# Design review: a minibinder against a bacterial PsbP C-terminal domain-containing protein

Target sequence: MRISTTSKLFLSILLLLASFSAAQAQTQFTERKGGHSYSMEIPSYMVKTYELNDVASLQYFNKNKEAYAIVIEDSKDELETKGLLFENATEFLDNFATDYKKDEKRRKLSKTKAFESNGNQVAQNEVKWTDEDGDFFMLLTVVETKTHFYKVICWTIAANAPQLKEDFKHLSASIKD

Starting binder: GIKEDLIALLEFHKEVAKIKEKEEFKKAYKEAVEKLRAFVKEYLPEPEKSPKEIKDIFEELKEVFIELMNHYFMLR

The predicted pose of the binder on its target:
Amino acid sequence: MRISTTSKLFLSILLLLASFSAAQAQTQFTERKGGHSYSMEIPSYMVKTYELNDVASLQYFNKNKEAYAIVIEDSKDELETKGLLFENATEFLDNFATDYKKDEKRRKLSKTKAFESNGNQVAQNEVKWTDEDGDFFMLLTVVETKTHFYKVICWTIAANAPQLKEDFKHLSASIKD
Amino acid sequence: GIKEDLIALLEFHKEVAKIKEKEEFKKAYKEAVEKLRAFVKEYLPEPEKSPKEIKDIFEELKEVFIELMNHYFMLR
């Protein structure tokens, strides 16, 4: 007598509950346009705002999740008019990230990772810090296309980072121009 | 000459870096951008052909300008 009929029914119910829970956890993404002519995939739970950053060409958030995303774009041609040439996405990101939040308590900057997405070079790292408003997590990404560097900046409170990090990674790597 | 102009531009950018007030910084930063573009257009159309002394000063200016640019991007 290995497995009774009652045990088989219980196992089947557990499998159904697990399947239902996994489906409800899957994030839906919506294609959103930004700036002059780029697009990216934004979690459908985020809504557009204008209140996060004065220079970003795309800004989205969800108040209940405390999830925030902005994109700041830099044309390579415009950078060149200022005499600025960056070798790659990693150099661009490191020039920005090295000093970002450096004076905050418990500030930590991860090692930069480089990869490709949608045919673009991508550099990415994480910044954690503590300030008067609490403990924070930020995912910093630079996507380099033929014509632009895009800084994709996603942040949340530290407590929410485990649940949001994969959504942030998806949106950050999704840029097409 | 070009060296004196470049040193003056570097000093201007260093002064902008000291500005604490948000709107004053934004105005000065936009001026720093235009001065840098004008200098590059007039003096460095082929930067690899510039004398080493000029290249070294311009590298310092670029480092200061990148600091300004990063500060400007993170204004709220």

All structures were predicted and all effects came from comparing those predictions, so nothing here was measured.

## Around target K82 and L84

The first variant made the mutation V33S in binder helix 2, where valine only grazed target K82. It was predicted to strengthen binding. The serine hydrogen-bonded to K82, suggesting that a hydroxyl suited this charged neighbor. This variant became the parent sequence, the base for further mutations.

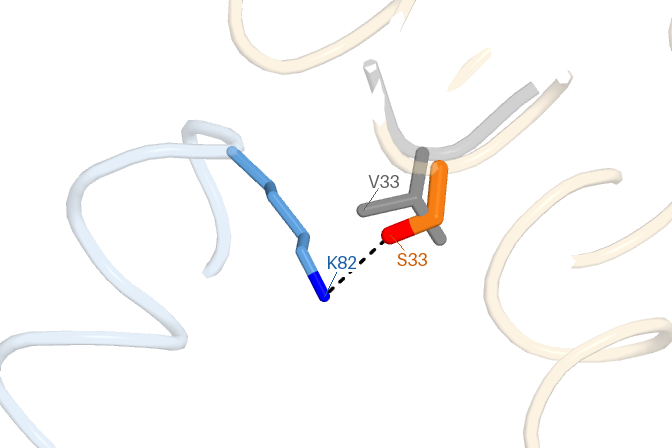
V33S beside target K82, with the old side chain in gray, the new one in orange and target residues in blue. Throughout, dashed lines are the polar contacts of just the one model drawn; the text goes by what most predictions agree on, which may be fewer bonds.

K22S/L36V/N70K spanned helices 2 and 3. Binder K22 had formed a salt bridge with target D54, L36 had rested on target K82, and N70 had touched target F96 and hydrogen-bonded to the N95 backbone. Modelled binding was far looser than the parent's. The binder could not be placed reliably, so no individual mutation could be blamed.

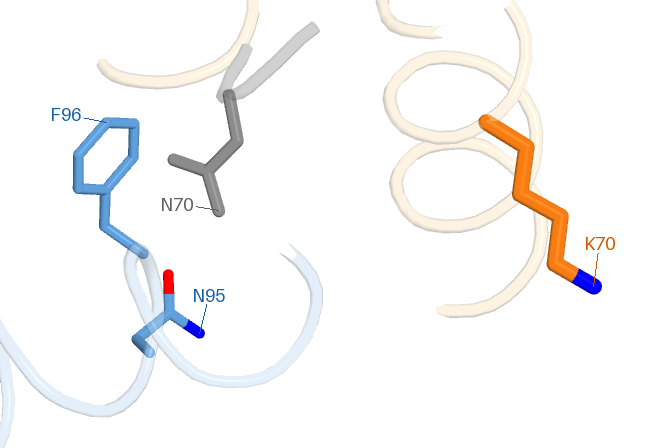
N70K laid onto the parent's pose, near target N95 and F96.

K62I replaced a helix 3 lysine that lay against target L84. The predicted association was weaker than in the parent. Isoleucine contacted target G83 instead, while binder M69 picked up L84. A shorter, β-branched side chain may have fitted this loop less well than flexible lysine.

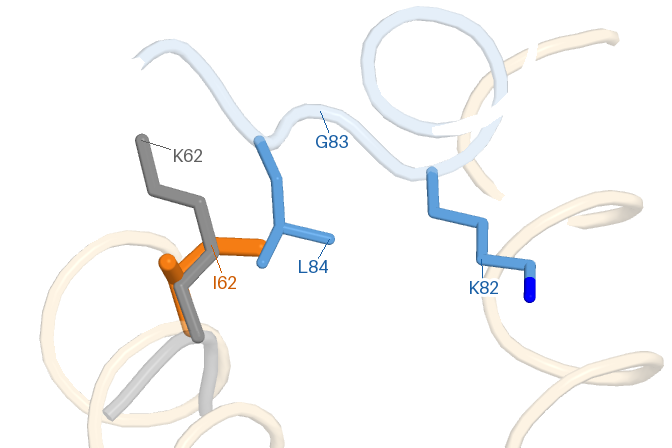
K62I with target K82, G83 and L84.

R37K changed a helix 2 arginine that paired with target E78, hydrogen-bonded to T81 and lay against both T81 and the like-charged K82. The variant bound about as well in the model and was not kept. Lysine preserved the E78 salt bridge and T81 packing, so arginine's other contacts apparently added little on balance.

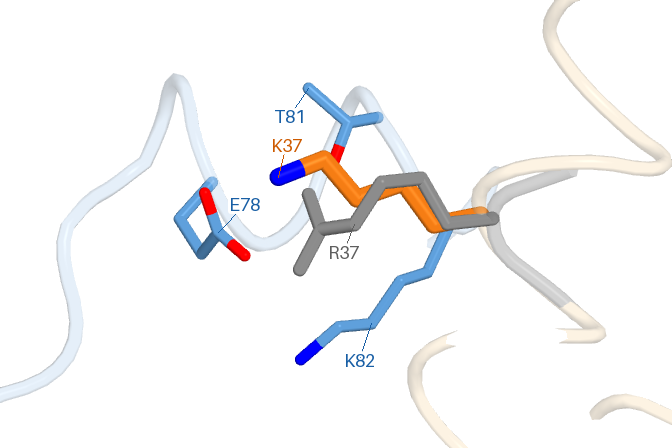
R37K with target E78, T81 and K82.

## Target D74, K151 and other charged sites

F73E replaced a helix 3 phenylalanine whose ring touched target V55, I72, D74 and K151. It was predicted to be highly beneficial for binding and entered the parent sequence. Glutamate formed a salt bridge with K151 and kept the I72 contact and backbone hydrogen bond to target N53, while binder L75 gained a backbone hydrogen bond with target D54. A polar group probably suited this partly charged site better than a ring, despite the nearby negative charge of D74.

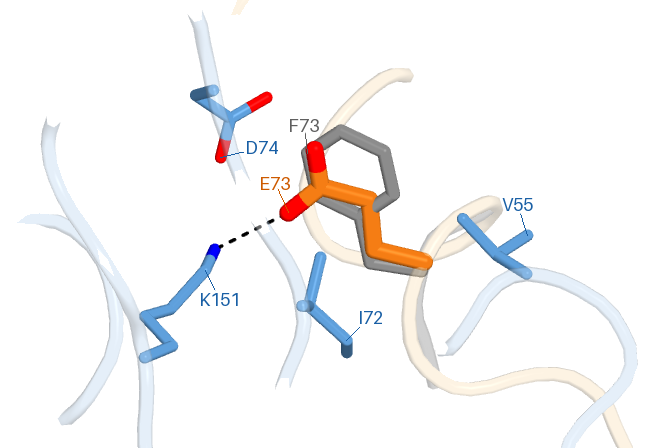
F73E among target V55, I72, D74 and K151.

I2M/P47V/E67K changed one residue in each helix, none in steady contact with the target. The variant was expected to bind more tightly, and all three mutations were carried forward. Binder K67 formed a salt bridge with target D99, and binder V40 gained contact with target G83. Removing a negative charge near D99 or a proline from helix 2 could have helped, but the effects were not separated.

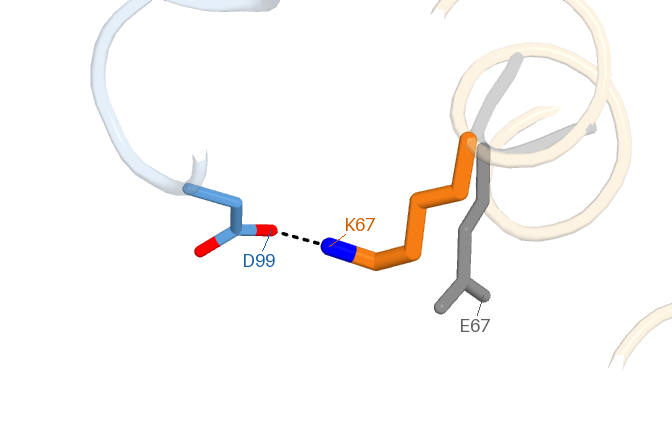
E67K beside target D99.

S33V reverted the serine that hydrogen-bonded to target K82. Predicted binding was essentially unchanged, and the parent kept serine. Valine again only brushed K82, and binder R37 lost its packing there. Serine's earlier advantage may have depended on the rest of the interface.

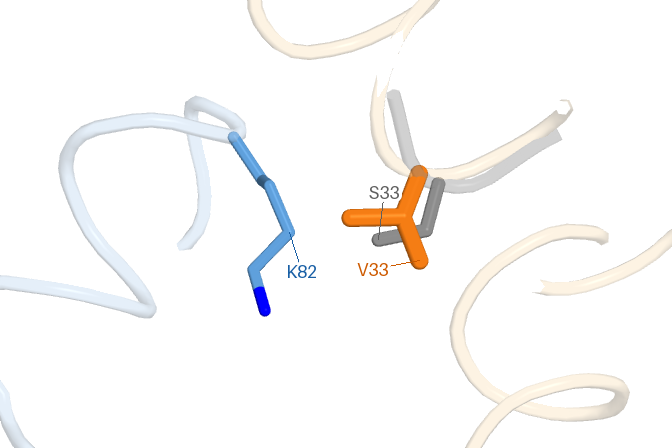
S33V beside target K82.

K67M removed the lysine paired with target D99. Computed binding was on par with the parent, which was retained. Methionine found no steady partner, suggesting that the salt bridge was dispensable.

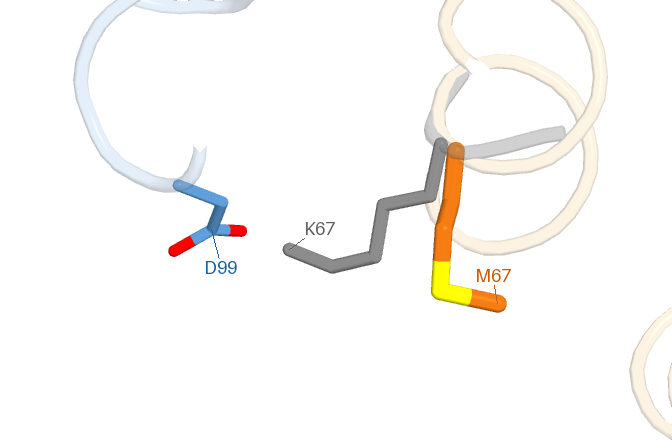
K67M beside target D99.

R37E/I57K/E73Q altered the binder's salt-bridge partners for target E78 and K151, plus a helix 3 isoleucine with no steady target contact. The modelled association was about as strong as the parent's, and the set was not adopted. E37 kept only packing on target T81, and binder S33 lost its hydrogen bond. Q73 hydrogen-bonded to target D74 and K151 and touched V55 and I72, plausibly compensating for its missing charge.

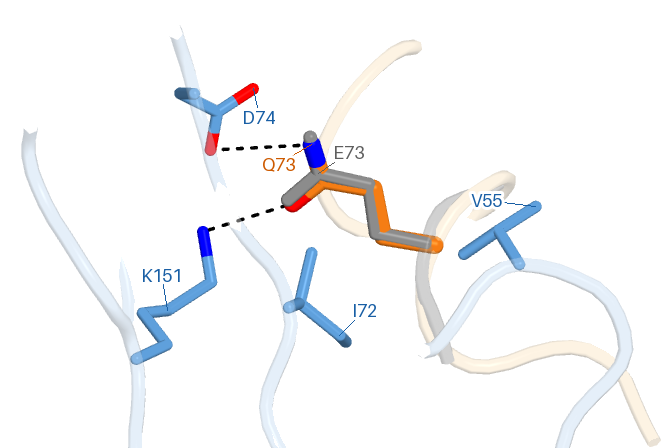
E73Q among target V55, I72, D74 and K151.

## The target's F96 patch and D54 loop

In K22H/K62Y/M74F, the lysines had contacted target D54 and L84 respectively, and the helix 3 methionine had nestled against target F96, Y100 and I153. The variant was predicted to bind far worse. H22 lost D54, Y62 stayed on L84, and F74 traded Y100 for target I72. The binder shifted, losing its V40 contact with target T81 and its L75 backbone bonds to target N53 and D54. A rigid ring may have fitted poorly at position 74, though any of the mutations could have contributed.

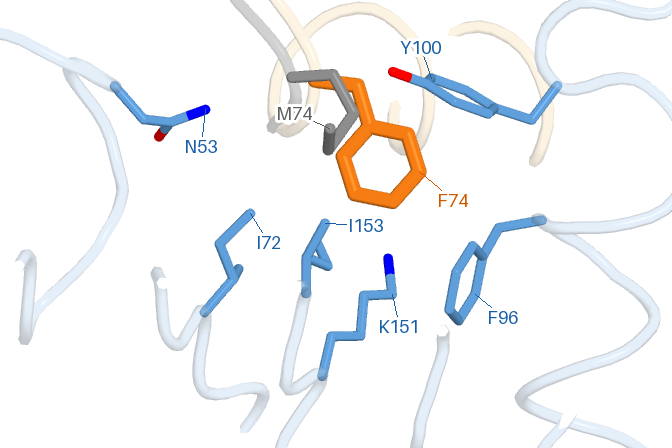
M74F with target N53, I72, F96, Y100, K151 and I153.

K26L removed another helix 2 lysine paired with target D54. It was predicted to be neutral and was not kept. Leucine made no lasting contact, but binder K22 may have been partner enough for D54.

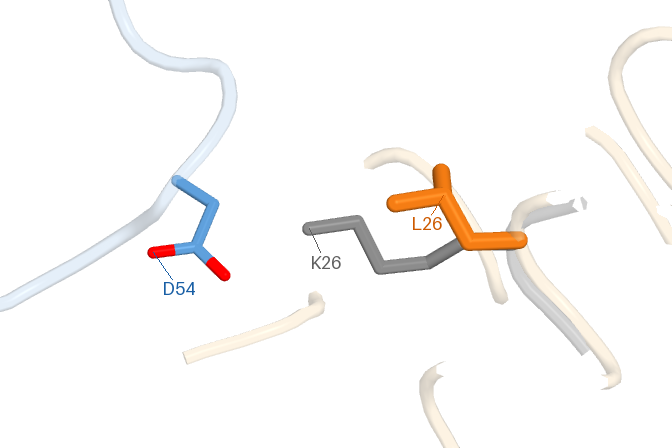
K26L beside target D54.

## The target surface from E78 to D99

R37E alone reversed the charge of the arginine contacting target E78, T81 and K82. The variant was expected to bind about as well as the parent, which stayed in place. Only T81 packing survived, and binder S33 lost its bond to K82. Relief of repulsion from K82 may have offset these losses, or the contacts were simply worth little.

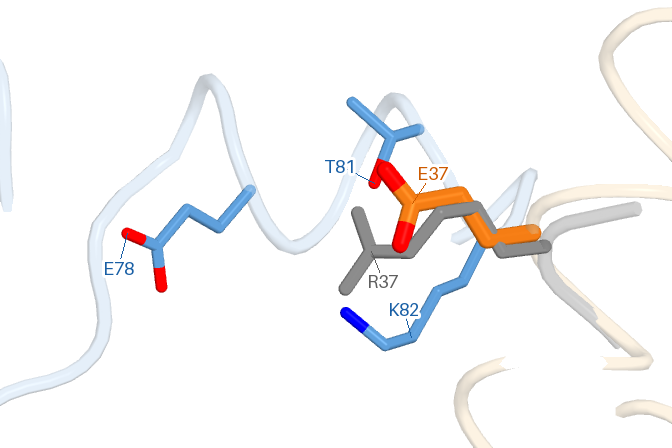
R37E with target E78, T81 and K82.

K62Q changed the lysine resting on target L84. It left predicted binding about the same and was not adopted. Glutamine kept L84 and hydrogen-bonded to the target G83 backbone. Taken with K62I, this suggested that a long, flexible side chain mattered more than charge.

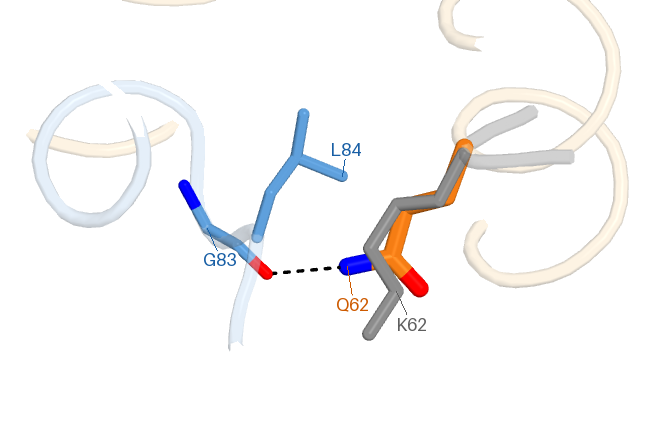
K62Q with target G83 and L84.

I66Q replaced a helix 3 isoleucine lying against target L84 and F86. Modelled affinity was level with the parent, so isoleucine stayed. Glutamine held both contacts and hydrogen-bonded to target N95, while binder K62 reached target G83. The new bond may only have repaid the cost of removing water from the amide.

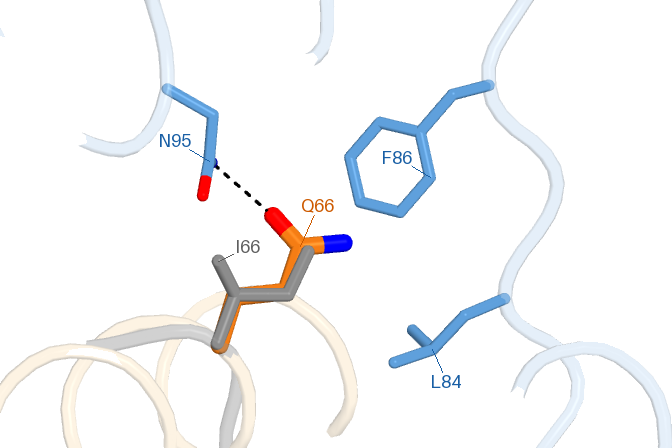
I66Q with target L84, F86 and N95.

K67T put a short polar residue in place of the lysine paired with target D99. The computed association was about as strong as before, and the parent was unchanged. Threonine, like methionine, made no steady contact, again implying that the salt bridge contributed little.

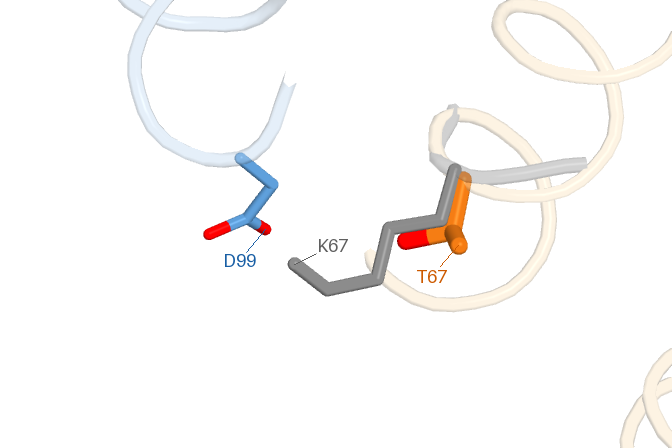
K67T beside target D99.

## Around the binder's C-terminal end

L36Q/R37E/E73Q changed the leucine on target K82 along with the partners of target E78 and K151. The variant was predicted to bind about equally well and was not carried forward. Q36 hydrogen-bonded to the K82 backbone, Q73 bonded to target D74 and K151, and binder M69 touched target L84. These gains may have balanced the lost E78 salt bridge and binder S33 hydrogen bond.

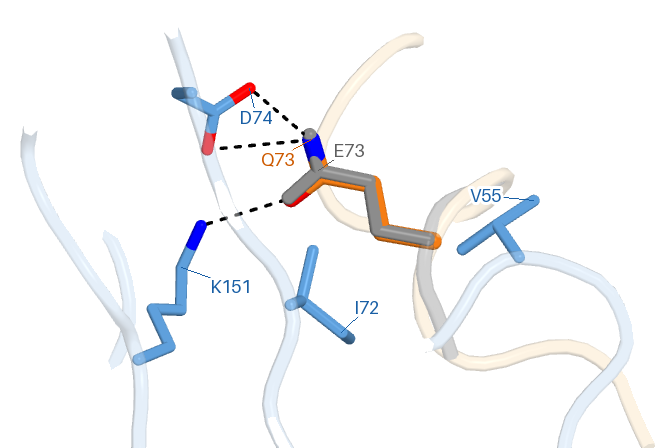
E73Q with target V55, I72, D74 and K151.

V40D/E73S/M74I altered the helix 2 valine on target T81, K82 and G83, the glutamate paired with target K151, and the methionine on target F96, Y100 and I153. The combination was predicted to be highly detrimental. D40 retained only K82, S73 lost K151, and I74 lost I153. Shorter side chains at 73 and 74 and a charge at a packing position were all plausible causes.

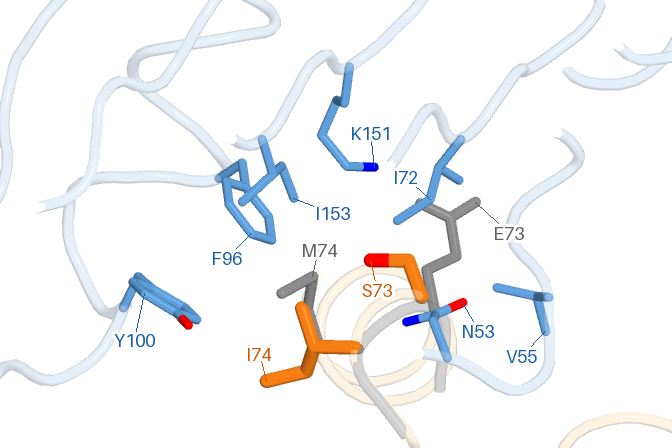
E73S and M74I with target N53, V55, I72, F96, Y100, K151 and I153.

K22R/K62G/R76V changed the lysines on target D54 and L84, and the terminal arginine that hydrogen-bonded to the target E51 backbone. The variant was expected to bind less tightly than the parent. R22 kept its salt bridge, but G62 scarcely reached L84, V76 only skimmed target L52, N53, I70 and W155, and binder L75 lost its backbone bond with D54. This pointed toward positions 62 and 76 without isolating either.

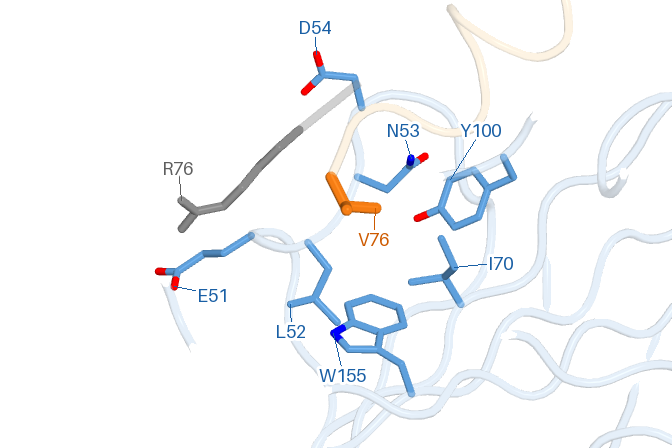
R76V with target E51, L52, N53, D54, I70, Y100 and W155.

## The whole interface

The best design carried I2M/V33S/P47V/E67K/F73E. It had a confidently modelled interface and was predicted to bind far better than the start.

Final binder: GMKEDLIALLEFHKEVAKIKEKEEFKKAYKEASEKLRAFVKEYLPEVEKSPKEIKDIFEELKEVFIKLMNHYEMLR

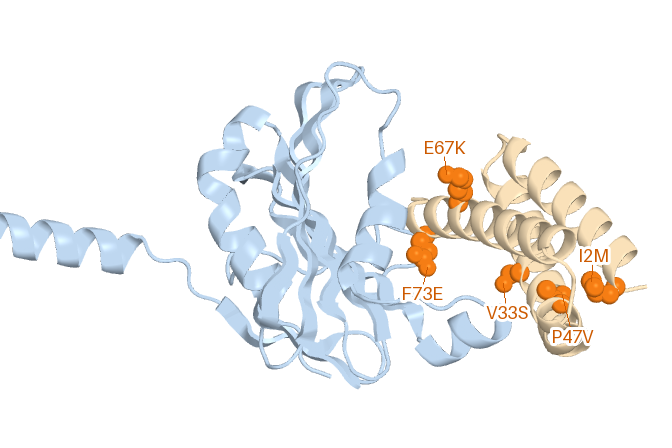
The final complex, with the target in pale blue, the binder in pale orange and side chains that differ from the start as orange spheres.

The predictions most clearly favored a polar side chain at binder position 73 long enough to reach target K151: glutamate, or glutamine in the combinations tried. At binder position 62, they favored flexible lysine or glutamine against target L84. The best design also kept M74 on the target's hydrophobic F96, Y100 and I153, V40 on target T81 to G83, N70 at target N95, and K22 and the L75–R76 tail on the target's E51–D54 loop, although support for these came only from combined mutations.

Salt bridges from binder positions 26, 37 and 67 were individually dispensable in the models, and position 66 accepted glutamine. The predictions disfavored phenylalanine at 73 and isoleucine at 62, along with the combinations that replaced M74 or N70, put a charge at 40, or loosened the tail's backbone hydrogen bonds.